# A Helical Minibinder Against a Bacteroidales Porin

The target is a porin family protein from Bacteroidales, possibly just one domain of it: MKKIIILSLFSLVSSLAMSQEAQAKNGTSAAEIIANILSNTGGGYSYDTDGNGQSQGFWVSTGYTFHVDEKLAVSPRLVYNWDNFSCDGGYSAEYKSLRVPVRADYSLVNNGTFGVGAYGGMDAEKIMRVSNNSYDSNVRPVQCSVFAGASMRIANRISANVGYRVGLLSFYKDGTGRNKGFEFSFNF

The starting binder has 63 residues: DKMAELILGLIGNQIKTKIALFEVIEKRKKGEDEDEVDKEEKEVFETSAKINAYYIKEILKLN

Here is the predicted structure of the unmutated complex.
């Protein structure tokens, strides 16, 4: 709850600051500055397993990027995620979740319009809604994960990301399996 | 959950804003009327700020 409120207030403050900066510069360059600050906006796909079943997820995300120096950036994000879970025996479920990641990016190659880097971070996740079955109260409603991967920026505009995400808590309250899997995303 | 809907709306507005800003950037590259492009850019920022403020206000009400 508090983290979501802080990120929402951060988004408001950032939007107001961008409006003021655009006015100060007569607005001619503000669009490029703000589009670059929103570099973690986009969506992705994930494939996960907890040892008993597998899920495919799609998400949309937004974030802000704070550049610590020429090579290191830190980006708090908001993610809305949809997952389809299935397991042996033909059971399936659909669930929705919110994530609040904090991601760090380290630049390895940067030629202005092309970049390659590594990223890593952690997130908190709340699983909100489960549809169409007795997908029960045994799912932990709060999950924590760590992730790491590689990113590639093309045309100084689009990034493609591939990574691996590992849950720190068991997915079920009474189970031992933790979610883990690959994630793929594009940010504009 | 109402919180989830509001956060999705906020994310959607940020994506929409970024798309609109890229359209402004492309129009400037093409050399379209600078006064009209500047007006359009200002509208994008003002609309984005209003929509963000709406979602944040509604999120704060849930607490």
């Amino acid at each position: 709850m508090k983290k979501i409120i802080i990120l929402s207030l951060f988004s408001l403050v950032s939007s107001l600051a961008m409006s003021q900066e655009a006015q100060a510069k007569n607005g001619t360059s503000a669009a490029e500055i703000i589009a670059n600050i929103l570099s973690n906006t986009g969506g992705g796909y994930s494939y996960d397993t907890d040892g008993n079943g597998q899920s495919q997820g799609f998400w949309v995300s937004t974030g802000y990027t704070f550049h610590v120096d020429e090579k290191l950036a830190v980006s708090p994000r908001l993610v809305y995620n949809w997952d389809n879970f299935s397991c042996d025996g033909g059971y399936s479920a659909e669930y929705k979740s919110l994530r609040v990641p904090v991601r760090a990016d380290y630049s390895l190659v940067n030629n202005g319009t092309f970049g390659v880097g590594a990223y890593g971070g952690m997130d908190a996740e709340k699983i909100m809604r489960v549809s169409n079955n007795s997908y029960d109260s045994n799912v932990r409603p709060v999950q924590c994960s760590v992730f790491a991967g590689a990113s590639m920026r093309i045309a100084n505009r689009i990034s493609a990301n591939v990574g691996y995400r590992v849950g720190l808590l068991s997915f079920y309250k009474d189970g031992t399996g933790r979610n883990k899997g690959f994630e793929f995303s594009f940010n504009f | 959950d109402k919180m989830a809907e509001l956060i999705l709306g906020l994310i959607g507005n940020q994506i929409k804003t970024k798309i609109a800003l890229f359209e402004v950037i492309e129009k400037r590259k093409k050399g379209e009327d600078e006064d009209e492009v500047d007006k359009e850019e200002k509208e994008v920022f003002e609309t984005s700020a209003k929509i963000n403020a709406y979602y944040i206000k509604e999120i704060l009400k849930l607490n």

The binder's first helix lies across target strand residues, including V60, T62, L78 and Y80, and reaches L38, R157 and F188. Its second helix meets a helical patch of the target around A31 and I34. Nothing here is measured in the lab: structures and binding effects alike are computational predictions. Each mutant is built from, and compared with, the incumbent, the best design so far. Edits always refer to binder residues.

## Target T62 and the helical patches

What happens with Q14->N/K29->E/F45->Y? The mutant ranks far better and becomes the incumbent. Binder Q14 only rested against target T62, whereas the shorter N14 hydrogen-bonds to it and touches I37 and T41. Binder E29 grazes target R157, and Y45 meets A31 and I34 where phenylalanine met A30 and I34. The pose also shifts, so the new hydrogen bond is only one plausible contributor.

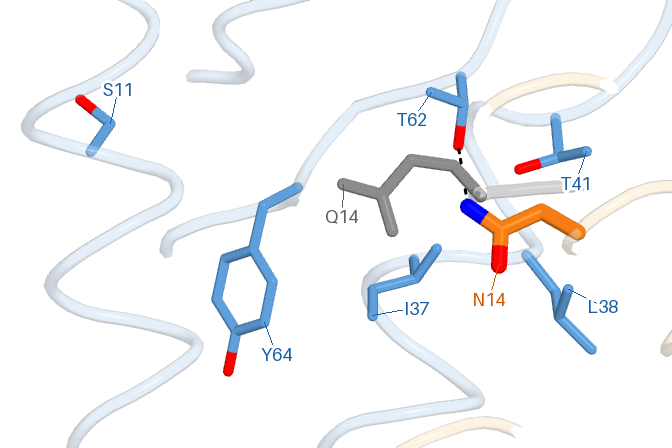
Q14->N near target I37, T41 and T62, with the old side chain gray, the new one orange and target residues blue. The close-ups each come from a single predicted structure, whose polar contacts are dashed; some don't hold up in repeat predictions, and the text doesn't count them.

How does Y45->H/I56->E fare? It is far inferior by the score, and no reliable pose emerges. Binder Y45 covered target A31 and I34, while I56 lay against L12, V13 and L16. Both patches are nonpolar, so a smaller polar ring and a carboxylate probably suit them poorly.

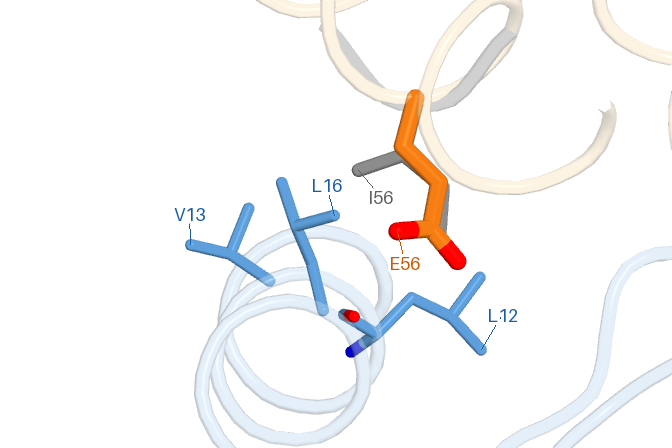
I56->E laid onto the earlier pose, beside target L12, V13 and L16.

And A4->G/S48->A/L62->A? This mutant ranks better, and all three edits carry forward. Binder A48 settles against target I34, which serine only brushed, a sensible pairing of methyl group and hydrocarbon. Binder G4 trades alanine's contact with target M128 for glancing ones with Y80, L98 and M128. Position 62 has no lasting contact either way. No edit can claim the gain alone.

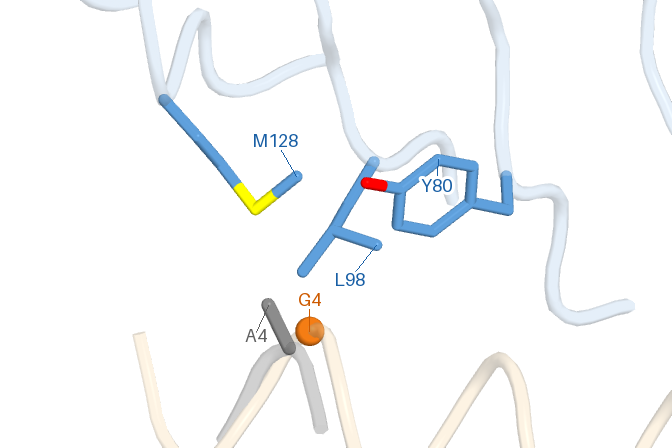
A4->G near target Y80, L98 and M128.

What about Y45->L/I59->G/L60->V, all in the second helix? The ranking is far worse. Binder L45 still reaches target A31 and I34, but G59 loses target L9, V60 loses V13, and the unedited I56 leaves L16. Smaller side chains seem to loosen this end of the binder, and glycine may also weaken its helix.

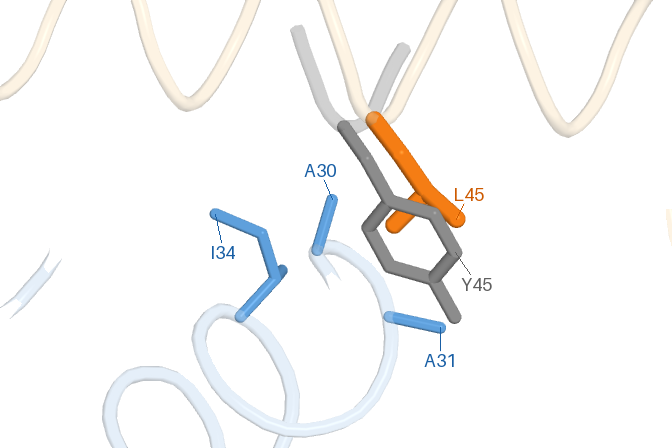
Y45->L beside target A30, A31 and I34.

## The strand face and target I34

Is L8->F/I11->P/A49->L an improvement? No, it ranks far worse, without a dependable pose. In the incumbent, binder L8 touches target Y80, A49 skims I34, and I11 spans V60, S61, T62 and V79. Proline is the likeliest culprit, since it removes a backbone hydrogen bond within the helix, though the two bulkier residues could contribute.

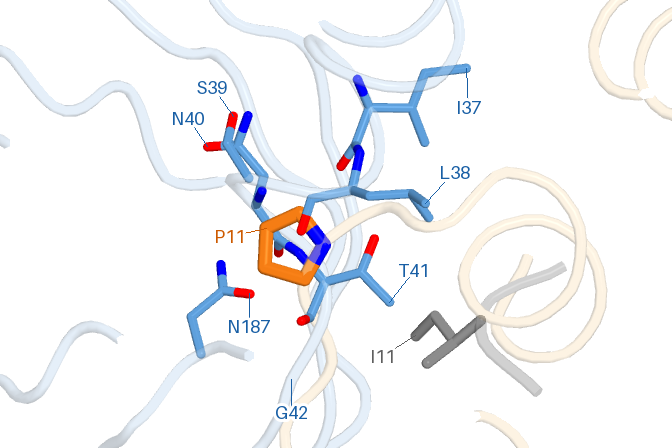
I11->P laid onto the earlier pose, with target residues I37 through G42 and N187.

Where does Y45->L/A48->S land? It is inferior by the score. Binder L45 keeps tyrosine's partners, target A31 and I34, but restoring serine at 48 reduces the contact with I34 to a graze. The patch may prefer a broad ring and a nonpolar neighbor, although these two effects cannot be separated.

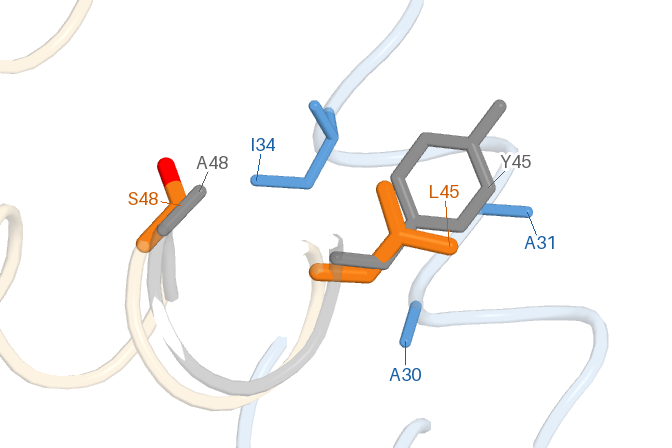
Y45->L/A48->S against target A30, A31 and I34.

What comes of F22->W/A53->E/I59->G? The result ranks far worse. Binder W22 does lie against target A35 and R157, where phenylalanine only grazed R157. However, E53 loses alanine's light touch on target L16 and Q20, and G59 loses L9. The pose shifts, and binder I56 and L60 also let go. The second helix's losses may outweigh anything the larger ring adds.

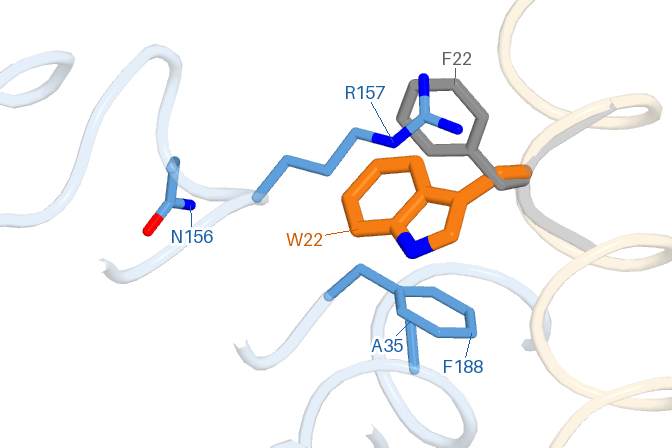
F22->W near target A35, R157 and F188, with the old binder laid onto the new pose.

## Around target T41, T62 and Y80

How about N14->M/I15->M/K18->F? This one is far inferior, and its placement is uncertain. Binder N14 hydrogen-bonded to target T62, and I15 touched V60. Binder K18 bonded to N187 and to the backbone of target L38, T41 and F188. Methionine and phenylalanine cannot reproduce that polar network, which plausibly helps fix this pose.

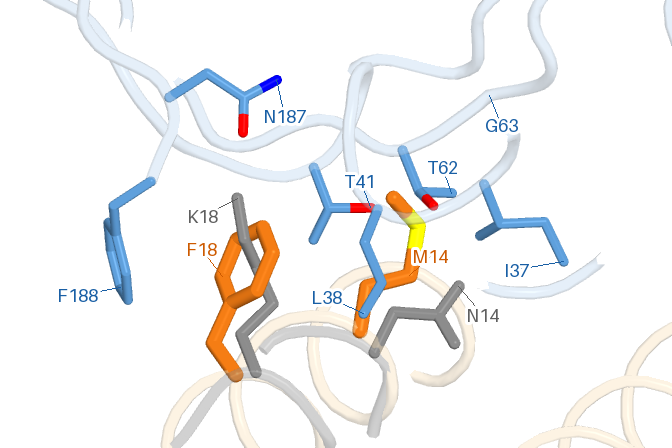
K18->F/N14->M laid onto the earlier pose, near target L38, T41, T62 and F188.

What does G4->D/Y45->L/A48->S do? It ranks far worse. Binder positions 45 and 48 behave as they did in the earlier double mutant, so the steeper drop points to G4->D. Aspartate gains a hydrogen bond to target Y80, but binder I11 loses V79. A charge near target L98 and M128 may cost more than the bond returns.

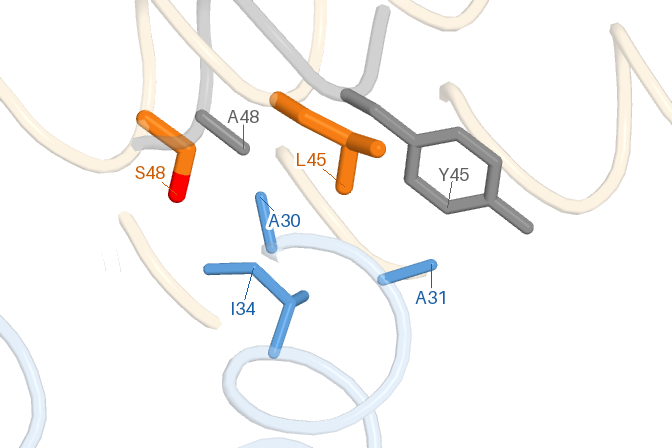
The Y45->L/A48->S part of this mutant, beside target A30, A31 and I34.

Does L10->R/F22->V/A53->I help? The mutant is far inferior by the score and has no trustworthy pose. Binder L10 rested on target T62, while F22 lightly touched R157, and A53 brushed L16 and Q20. Arginine brings a long, charged chain to the strand face, and valine and isoleucine both favor helices less than the residues they replace. Any of these could matter.

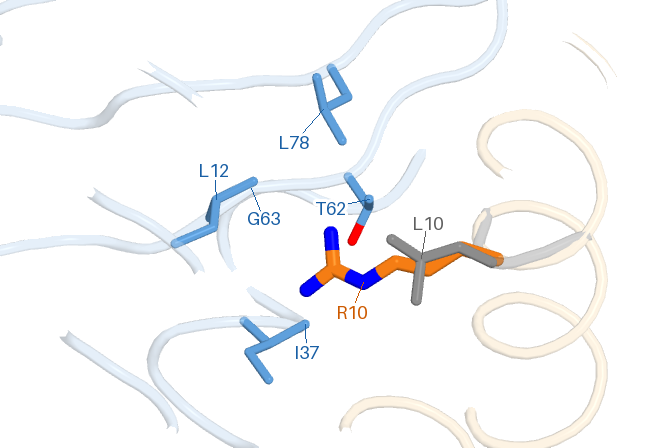
L10->R laid onto the earlier pose, near target I37, T62 and L78.

And if the edits are I15->E/K18->E/I59->Q? The ranking is far worse, with no convincing pose. Binder I15 and I59 had nonpolar partners in target V60 and L9, and both turn polar. Glutamate at 18 cannot donate hydrogen bonds to the target's backbone carbonyls as lysine can, and would probably repel them.

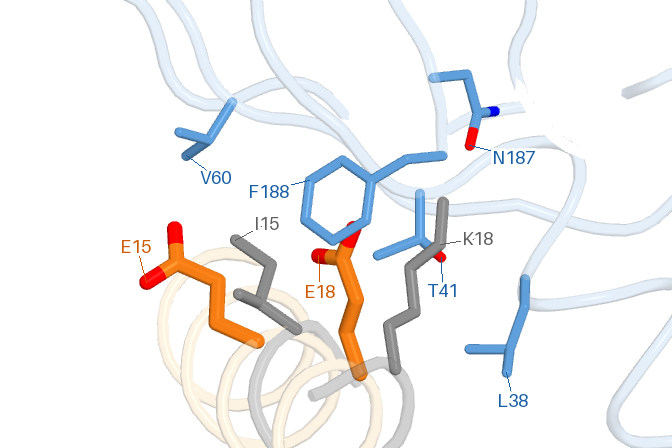
K18->E/I15->E laid onto the earlier pose, near target L38, T41, V60 and F188.

## The target's N-terminal helix and the central contacts

What is the effect of D35->E/L60->E? This mutant ranks better and takes over as incumbent. Binder position 35 has no persistent contact before or after. Binder E60 gives up leucine's contact with target V13 and only skims L7, F10, S11 and S14. These contacts do not explain the gain, though glutamate is generally more comfortable in a helix than aspartate.

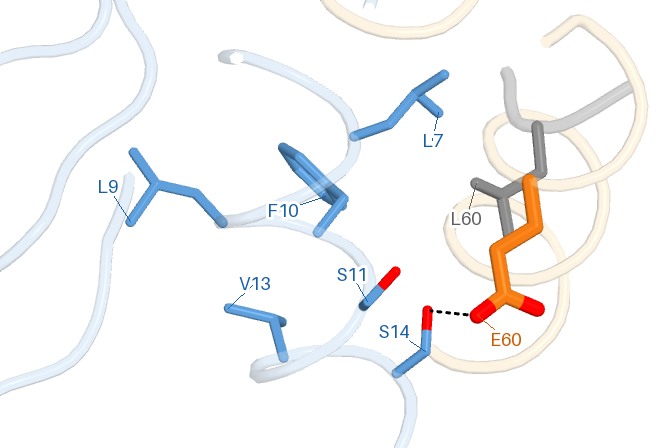
L60->E beside target L7, F10, S11, V13 and S14.

How does I11->G/I15->A/E46->L compare? It is far inferior, and no pose is predicted with confidence. Binder E46 had no regular target partner, but I11 covered target V60, S61, T62 and V79, and I15 also touched V60. Shrinking both isoleucines likely strips away central packing.

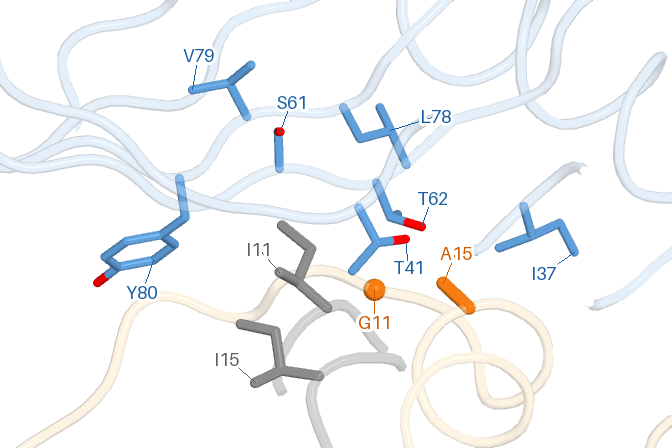
I11->G/I15->A laid onto the earlier pose, near target S61, T62, L78 and V79.

What follows from Y45->L/I56->L/N63->D? The mutant ranks far worse. Binder L45 keeps target I34 but loses A31. Binder I56 had been lying against target F10, V13 and S14, whereas L56 finds no stable partner, and D63 exchanges target L7 for a graze of M1. The pose shifts, rearranging the first helix's contacts too. Side-chain shape may matter here as well as hydrophobicity.

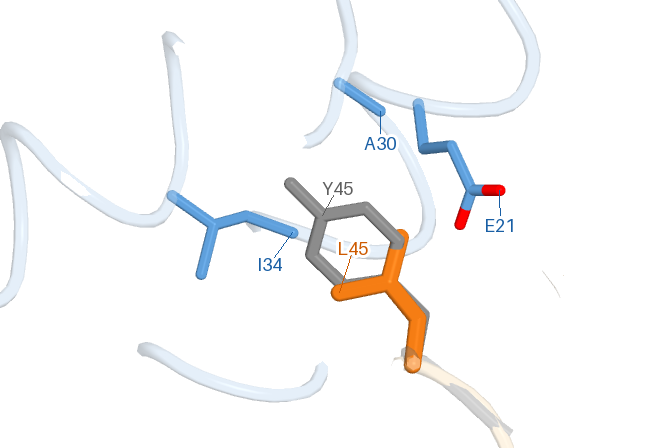
Y45->L near target A30 and I34, with the old binder laid onto the new pose.

Where does K18->L/I25->L/A48->Q leave things? It ranks about the same, so the incumbent stays. The pose, however, is different. Binder L18 lacks lysine's backbone hydrogen bonds and lies against target V13, L16 and V60. Binder L25 moves from the edge of target R157 to S8 and L9, and Q48 moves from I34 to L16. The tie therefore says little about what the incumbent's pose tolerates.

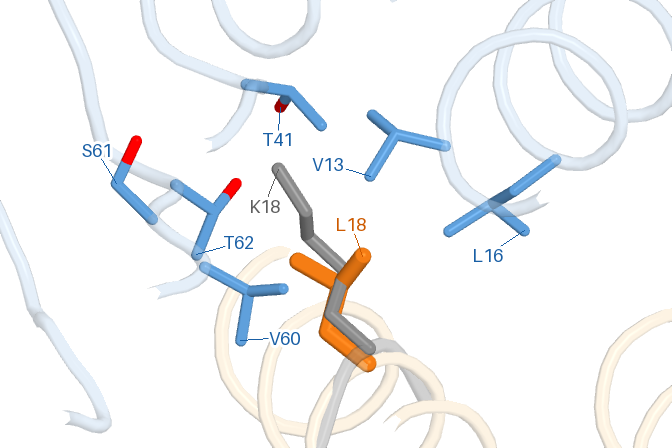
K18->L near target V13, L16 and V60, with the old binder laid onto the new pose.

## The whole interface

The best design carries A4->G/Q14->N/K29->E/D35->E/F45->Y/S48->A/L60->E/L62->A. It ranks far better than the start, with a confidently predicted interface: DKMGELILGLIGNNIKTKIALFEVIEKREKGEDEEEVDKEEKEVYETAAKINAYYIKEIEKAN

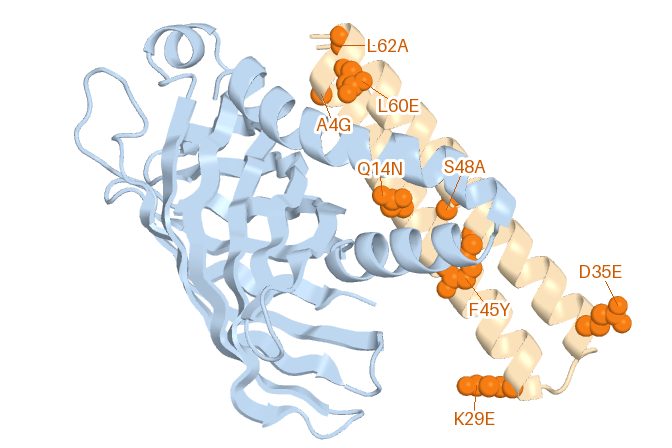
The final complex, with the target pale blue, the binder pale orange and side chains that differ from the start as orange spheres.

What does this target want? Because the edits came in groups, the lessons for single positions are inferences. The predictions favor nonpolar side chains at binder positions 7, 8, 10, 11 and 15 against the target's strands, with I11 at the center. Beside them, in this pose, they favor N14 bonding to target T62 and K18 bonding to the backbone of L38 and T41. On the second helix, they favor aromatic Y45 and small, nonpolar A48 over target I34, with I56 against F10 and V13.

The predictions argue against proline or glycine at binder position 11, aspartate at 4, and charges at 10, 15 or 56. Every mutant that replaces Y45 or I59 also ranks worse, although glutamate is accepted at the more peripheral position 60.